# Reading a nanobody's grip on an LSM-domain surface

## The surface under the binder

What does the binder cover? A patch built mostly from the target's strands and the loops joining them, part greasy, part charged. The target is an LSM domain-containing protein from Desulfobacter, and the binder is a nanobody, which reaches it mainly through its second and third binding loops, CDR2 and CDR3.

Target sequence: MTESKNIKNRIVRIKLTDGTQINGRINIFGYNRLSDLIMDRSNDFLVITEAILYKTDMENTVKHETIFLGKRYIVWAAPESGQK

Starting nanobody: QVQLQESGGGLVQAGGSLRLSCAASERTDSIAFVGWFRQAPGREREFLAQIFWISGTTYYAESVKDRTTISRDNAKNTVYLEMNNLNADDTGIYFCAAIVRSVSSGGNAWDYWGQGTQVTVSS

Modelled complex:
């Protein structure tokens, strides 16, 4: 009925080389783990939905429904979890 | 729709501490962030601290990070702001705000704001 049955979402935090941080949602369908998606050399970009972009001053925090993030600009990425 | 209610403001002595609460309305699993801001008379609103709703990870404005703590109650619907070593420059109205993941916005991501609570620091 819907094309979106291929969904395996993860909420992630990402820090970029320019200091911008992103809280957003990544569909990792087709991969076992988030790290497998990030390390996949055949994809230069991450597709992040419901993205919240923020910097140190937080005054310019903005939302984007979808962004395409170049992996080479990532300093670190982590899944958003309760205690970890 | 999320409603936010601040409490804990009032008169405090210089060198003292403030402890503010922000209660969120029920069932707010779509909240991504809760943050605290303040506005002194005649000045623009200033970010102080934020907490990721689900994980509890915190982030602080550089100007206040040495004396400020944001935390979340185990009950999940209340966020706290503690600030120590207050001075007259800390006087202002303190607001909590929330970013809700499911709300579409065309710019500023802070979707919902409390009414604010006055903090006055006497010297």
């Amino acid at each position: 009925m819907t094309e979106s049955k291929n969904i395996k979402n993860r909420i992630v935090r990402i820090k970029l080389t320019d200091g911008t941080q992103i809280n957003g949602r990544i569909n990792i369908f087709g991969y076992n783990r988030l790290s497998d998606l990030i390390m996949d050399r055949s994809n230069d970009f991450l597709v992040i939905t419901e993205a919240i972009l923020y910097k140190t001053d937080m005054e310019n925090t903005v939302k984007h429904e979808t962004i395409f993030l170049g992996k080479r600009y990532i300093v670190w990425a982590a899944p958003e979890s309760g205690q970890k | 729709q999320v409603q936010l209610q601040e409490s804990g403001g009032g008169l405090v002595q210089a060198g003292g501490s403030l402890r503010l609460s922000c209660a969120a309305s029920e069932r707010t699993d779509s909240i991504a962030f809760v943050g605290w801001f303040r506005q002194a008379p005649g000045r623009e609103r200033e970010f102080l601290a934020q907490i990721f709703w689900i994980s509890g990870t915190t982030y602080y404005a550089e100007s206040v990070k040495d004396r400020t703590t944001i935390s979340r109650d185990n009950a999940k619907n209340t966020v706290y702001l503690e600030m120590n070593n207050l001075n007259a420059d800390d006087t202002g109205i303190y607001f909590c705000a929330a970013i809700v993941r499911s709300v579409s916005s065309g710019g500023n991501a802070w979707d919902y704001w409390g009414q604010g609570t006055q903090v006055t620091v006497s010297s």

Residues are numbered sequentially along each chain. On the target, Asn23, Ile52 and Tyr54 form a partly greasy centre. Met58 and Glu59 lie to one side, Lys63 and Glu65 line another stretch, and Glu80 sits near the C-terminal end. The binder's Phe33, in CDR1, covers the centre; Phe52 and Tyr59 come from CDR2; Arg101, Ala109 and Asp111 come from CDR3.

Both the structures and the outcomes here are computed, with each design judged at its modelled interface; nothing was measured, and whether any of these designs really binds is unknown. Each trial starts from the incumbent, the best design so far, and a mutation is carried forward only if the result is predicted to be better.

## CDR3, from Glu50 to Lys63

Take tryptophan in place of Arg101 together with alanine in place of Val103, both in CDR3. Beneficial, detrimental or neutral? Neutral, by prediction, so the incumbent stays. Arg101 packs against the target's Ile11 and Glu50 and hydrogen-bonds to Asn23; the tryptophan packs on Glu50 and Ile52 instead. Val103's backbone hydrogen bond to Lys63 disappears, leaving Ala103 with only slight contact to Glu65. Perhaps the broad aromatic ring offsets what is lost, but the pair cannot be separated here.

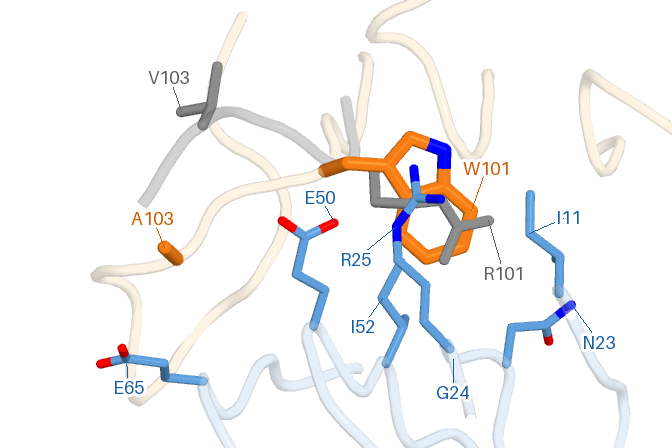
Tryptophan in place of Arg101 and alanine in place of Val103, old side chains gray and new ones orange, with the target's Ile11, Asn23, Gly24, Arg25, Glu50, Ile52 and Glu65 in blue. Throughout, dashed lines are the polar contacts of just the one model drawn; the text goes by what most predictions agree on, which may be fewer bonds.

Now leucine in place of Asp111, near the end of CDR3. Is affinity likely to be gained or lost? Lost, and the predicted drop is large; the incumbent stays. Asp111 forms a salt bridge with the target's Lys63. Leucine carries no charge, so it cannot do the same, and the model finds no reliable position for it. The missing charge pairing is the likely reason.

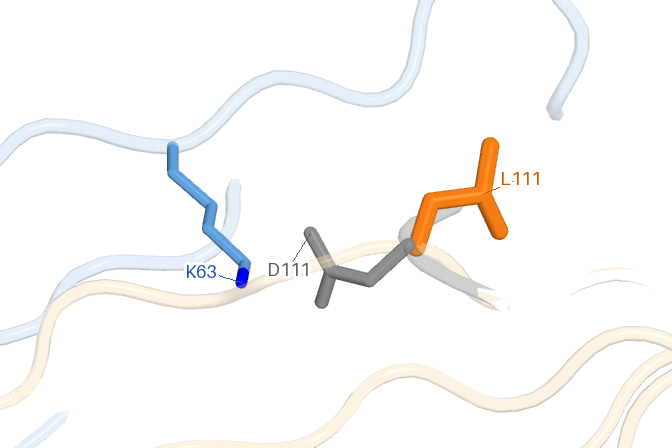
Leucine in place of Asp111, laid onto the earlier design's pose, with the target's Lys63.

## The tip of CDR2 and the centre of the patch

What is the effect of aspartate in place of Ile54 plus glycine in place of Ser55, at the tip of CDR2? Neutral, as modelled, and the incumbent remains. Ile54 only grazes Gly82, and Asp54 only grazes Ser81. Ser55 gives up a hydrogen bond to Glu80, since glycine has no side chain to make one. Meanwhile Tyr59 gains a hydrogen bond to Tyr54, which may compensate.

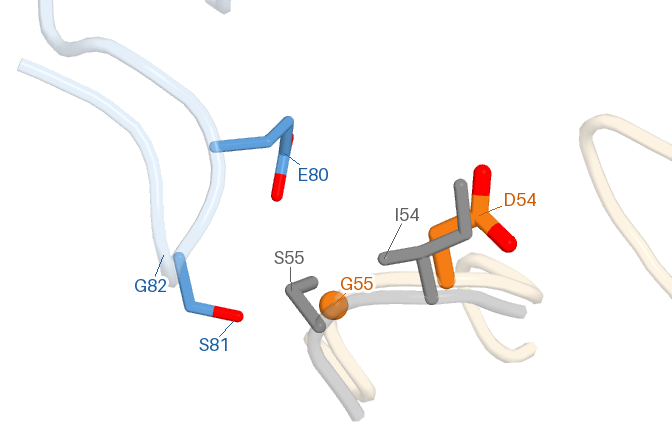
Aspartate in place of Ile54 and glycine in place of Ser55, with the target's Glu80, Ser81 and Gly82.

Would threonine in place of Asn108, in CDR3, tighten or loosen the grip? Neither, the prediction says, and the incumbent stands. Asn108 has light contact with Glu59 and Thr61; Thr108 keeps only the touch on Thr61. Next door, Ala109 loses its packing on Val62 and Lys63. Why that costs nothing is not clear from the contacts.

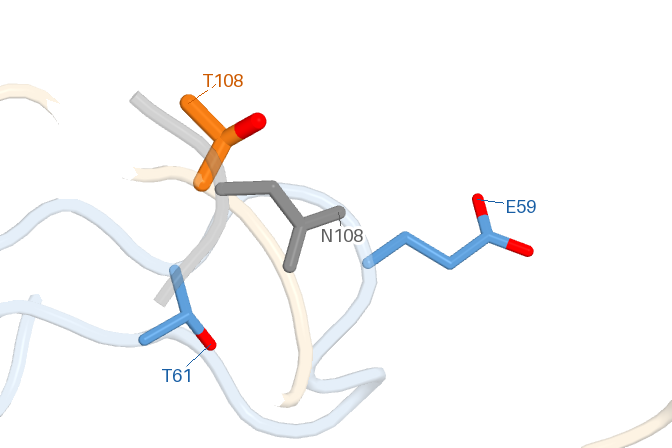
Threonine in place of Asn108, with the target's Glu59 and Thr61.

Consider tryptophan in place of Phe33 alongside tyrosine in place of Arg101. Which label fits? Detrimental, by a plain predicted margin; the incumbent stays. Phe33 packs on Asn23, Ile52 and Tyr54, and Arg101 on Ile11 and Glu50, with a hydrogen bond to Asn23. Neither replacement settles into a dependable position. Tryptophan is bulkier than phenylalanine and may fit poorly at the centre, but the two mutations came together, so the blame cannot be assigned.

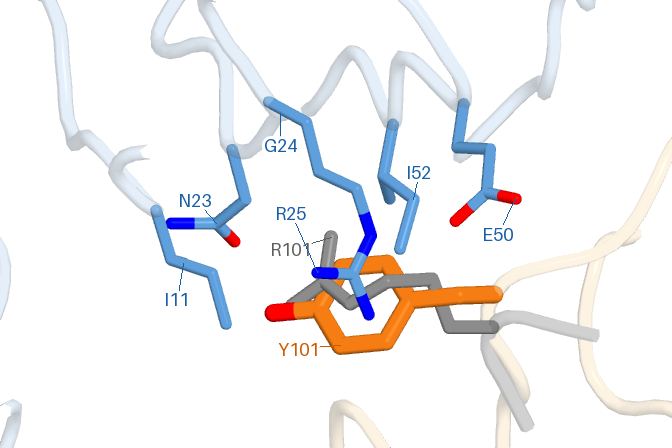
Tyrosine in place of Arg101, with the target's Ile11, Asn23, Gly24, Arg25, Glu50 and Ile52.

## Around Met58

Here is a single mutation in CDR2: serine in place of Gln50. Does the design gain or lose affinity? It is predicted to gain, and by a wide margin, so serine is carried forward in a new incumbent. Yet Gln50 packs on Met58 and Ser50 scarcely reaches it. The gains lie nearby: the framework residues Phe37 and Phe47 now pack on Glu59, while Phe52 trades Arg13 and Tyr54 for Asn23. The smaller side chain probably leaves its neighbours room to settle.

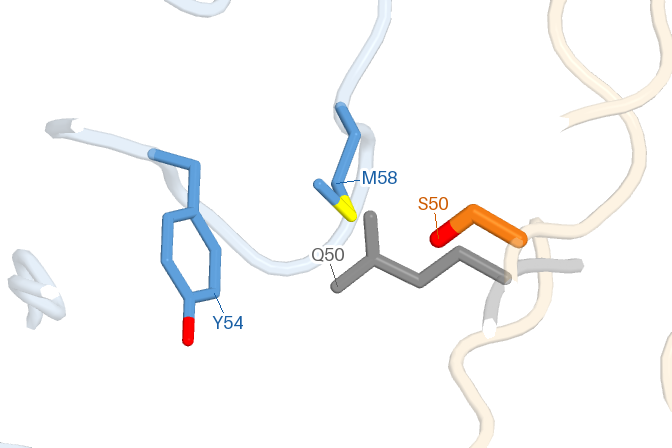
Serine in place of Gln50, with the target's Tyr54 and Met58.

On that new incumbent, what does asparagine in place of Tyr59 do to binding? Nothing much: the predicted effect is neutral, and Tyr59 stays. Tyr59, in CDR2, hydrogen-bonds to Tyr54 and packs on Tyr54 and Met58. Asn59 instead hydrogen-bonds to the backbone of Thr56 and packs on Thr56 and Met58. One polar contact seems to stand in for another.

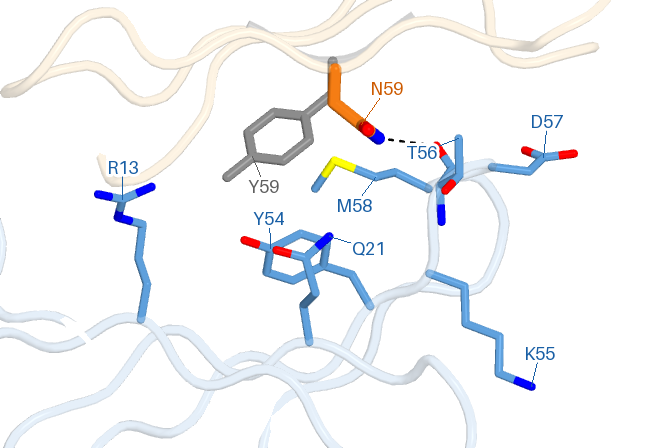
Asparagine in place of Tyr59, with the target's Arg13, Gln21, Tyr54, Lys55, Thr56, Asp57 and Met58.

## From Glu80 across to Glu65

Would tyrosine in place of Phe52, with proline in place of Ser104, tighten or loosen the hold? Probably neither, on the model's evidence, and the incumbent is kept. Tyr52 still packs on Asn23 and Glu80, and adds packing on Arg13 and a hydrogen bond to Asn23. Against that, Ser55 loses its hydrogen bond to Glu80. Position 104 brushes Glu65 either way. The gain and the loss may roughly cancel.

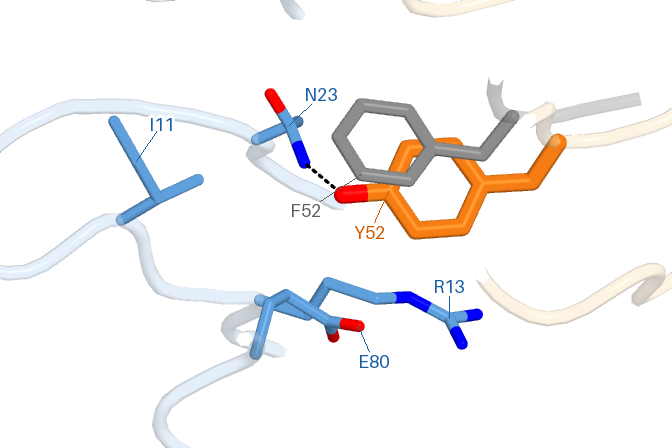
Tyrosine in place of Phe52, with the target's Ile11, Arg13, Asn23 and Glu80.

Suppose glutamine returns in place of Ser50, along with tryptophan in place of Arg101. Beneficial, detrimental or neutral? Strongly detrimental, by prediction; the incumbent holds. Gln50 regains its packing on Met58, but Phe37 lets go of Glu59, Phe47 of Asp57 and Phe33 of Met58. Trp101 exchanges hydrogen bonds to Asn23 and the backbone of Glu50 for packing on Ile52. Glutamine is the likelier culprit, since the reverse change, made alone, brought a large predicted gain.

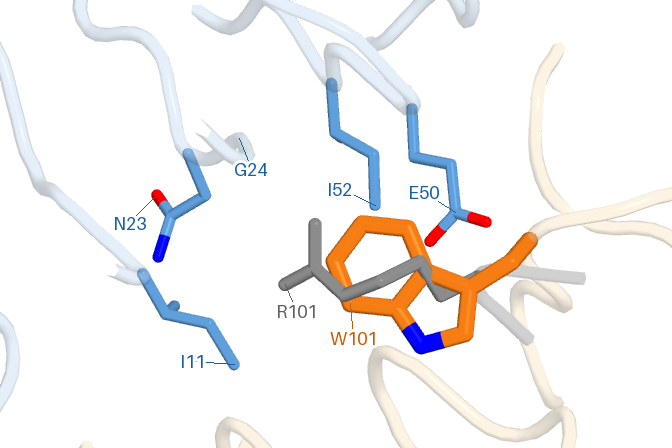
Tryptophan in place of Arg101, with the target's Ile11, Asn23, Gly24, Glu50 and Ile52.

Is isoleucine in place of Ser104, in CDR3, likely to gain or lose affinity? Likely neither, so the incumbent stays. Ser104 merely grazes Glu65, whereas Ile104 packs against it. More contact, then, without a better prediction; a greasy side chain may have little to offer a charged one.

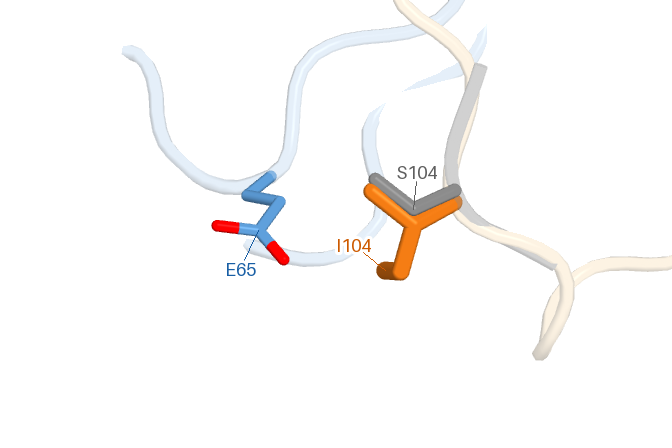
Isoleucine in place of Ser104, with the target's Glu65.

What about leucine in place of Val100 and lysine in place of Ser105, both in CDR3? The expected effect is, once more, neutral, and neither is carried forward. Position 100 keeps its hydrogen bond to Lys63, which comes from the binder's backbone and so need not depend on the side chain. Lys105 finds no lasting partner on the target, where Ser105 had only a light touch on Lys63.

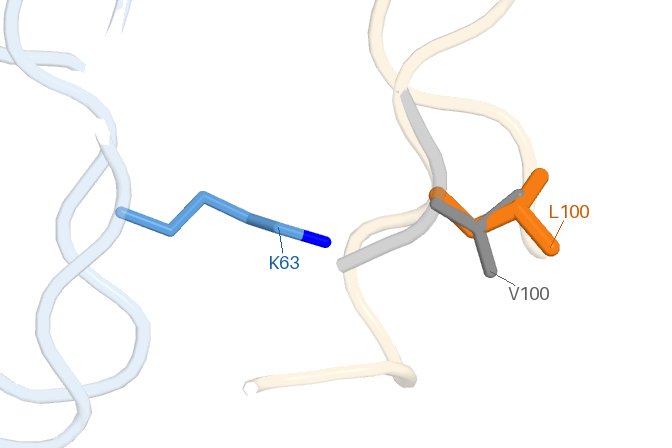
Leucine in place of Val100, with the target's Lys63.

## Tyr54 and the aromatic cover

Would phenylalanine in place of Tyr59 tighten the grip or loosen it? Loosen it, plainly, according to the prediction; the incumbent stays. Phe59 keeps the packing on Tyr54 and Met58 but, lacking a hydroxyl, loses the hydrogen bond to Tyr54. Recall that Asn59 lost that bond too, but found another at Thr56, and held level. A polar group here seems to matter.

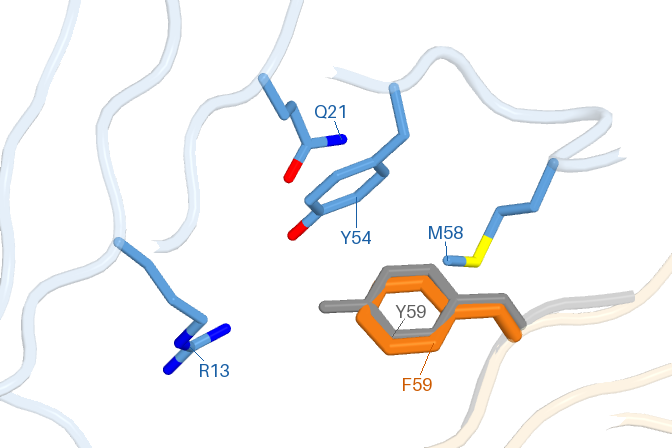
Phenylalanine in place of Tyr59, with the target's Arg13, Gln21, Tyr54 and Met58.

Put asparagine in place of Phe33, in CDR1: which label now? Detrimental, with a large predicted loss, so Phe33 remains. It packs on Asn23, Ile52, Tyr54 and Met58; Asn33 keeps only Tyr54. Phe52 also loses Asn23 and Glu80. A small polar side chain is probably a poor substitute for an aromatic ring over this greasy centre.

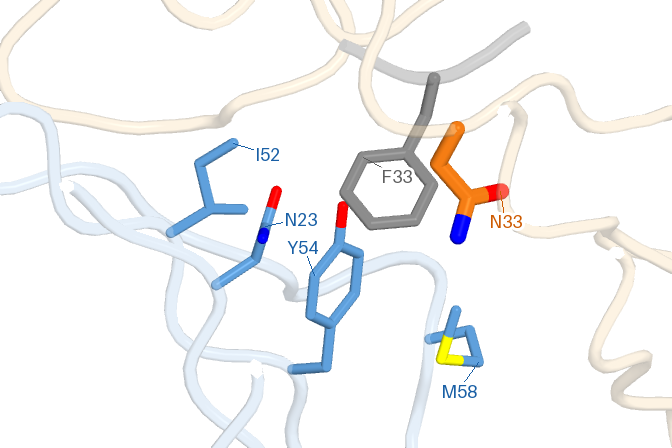
Asparagine in place of Phe33, with the target's Asn23, Ile52, Tyr54 and Met58.

And valine in place of Phe33, joined by valine in place of Ala109: gain or loss? A large loss of affinity is predicted, and the incumbent stays. Val33 is greasy but small, and only skims Met58. Val109 keeps its packing on Thr61, Val62 and Lys63 but loses the backbone pairing with Thr61. The shrunken side chain at 33 is a likely contributor, though the pair leaves Val109's share open.

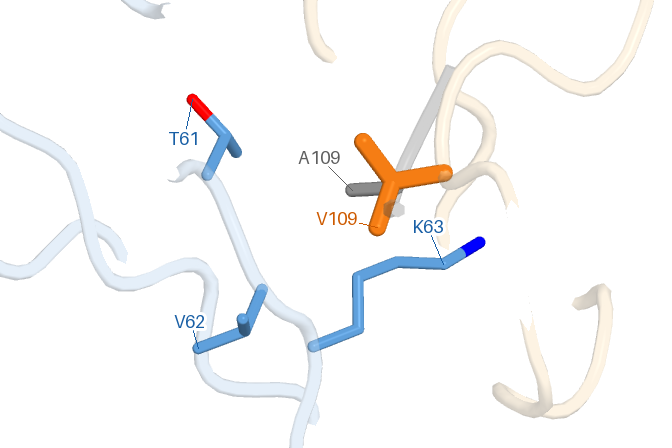
Valine in place of Ala109, with the target's Thr61, Val62 and Lys63.

## Glu50 and Glu59

What is the effect of histidine in place of Arg101 and histidine in place of Asn108? Neutral, by prediction, and the incumbent is unchanged. His101 barely meets Glu50, giving up hydrogen bonds to Asn23 and Glu50's backbone; His108 loses one to Glu59's backbone. Elsewhere, Ile99 packs on Lys63 and Gly106 pairs with it backbone to backbone, which may make up the difference.

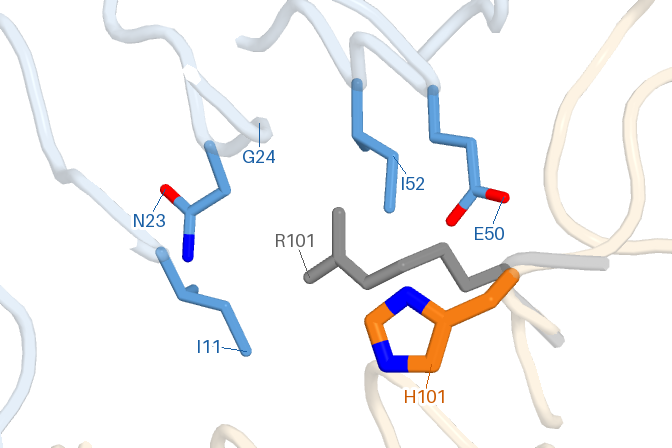
Histidine in place of Arg101, with the target's Ile11, Asn23, Gly24, Glu50 and Ile52.

Finally, would tryptophan in place of Arg101 with tyrosine in place of Asn108 tighten or loosen the grip? Tighten it, by a plain predicted margin, and both mutations are carried forward. Trp101 again swaps hydrogen bonds for packing on Glu50 and Ile52. Tyr108 keeps the hydrogen bond to Glu59's backbone and adds another to Glu59 itself. Ile99 also packs on Lys63. Tyrosine's ring and hydroxyl suit both packing and polar contact, but the credit belongs to the pair.

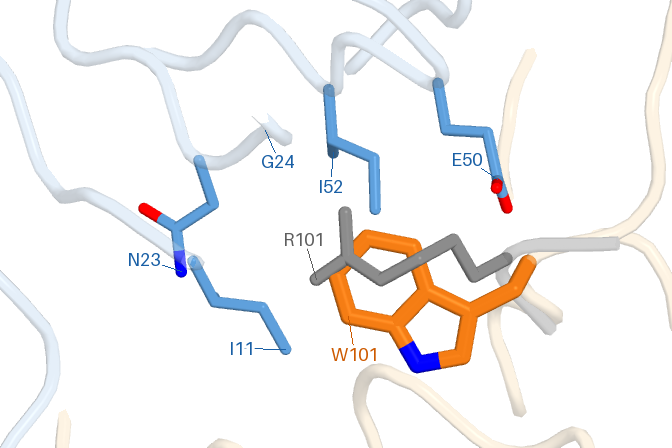
Tryptophan in place of Arg101, with the target's Ile11, Asn23, Gly24, Glu50 and Ile52.

## The assembled interface

The last incumbent is the overall best, and is predicted to be far better than the start. It carries Ser50, Trp101 and Tyr108.

Final nanobody: QVQLQESGGGLVQAGGSLRLSCAASERTDSIAFVGWFRQAPGREREFLASIFWISGTTYYAESVKDRTTISRDNAKNTVYLEMNNLNADDTGIYFCAAIVWSVSSGGYAWDYWGQGTQVTVSS

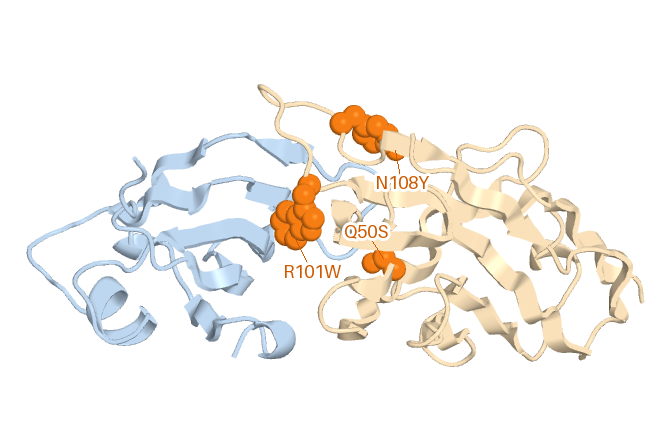
The whole final complex, target pale blue and binder pale orange, with the side chains that differ from the start as orange spheres.

## What this surface wants from a binder

Which positions carry the interface? The predictions favor phenylalanine at 33, over Asn23, Ile52, Tyr54 and Met58: asparagine alone costs a great deal, and the pairs containing tryptophan or valine also fall. They favor an acidic residue at 111 to meet Lys63, and warn against leucine there. At 59 they favor a side chain that can hydrogen-bond, tyrosine or asparagine, over phenylalanine.

Near Met58, they favor a small residue at 50. Serine clearly beats glutamine, even though glutamine touches more, a reminder that one extra contact can come at its neighbours' expense.

At 101 and 108, tryptophan and tyrosine are favored together, against Glu50, Ile52 and Glu59. Neither is proven alone: tryptophan at 101 was level beside Ala103 and fell beside Gln50.

Where is there freedom? Position 104 accepts isoleucine with little predicted change, and the paired mutations at 54 and 55, and at 100 and 105, also come out level. Effort is better spent on the greasy centre, the charge at Lys63 and the room around Met58.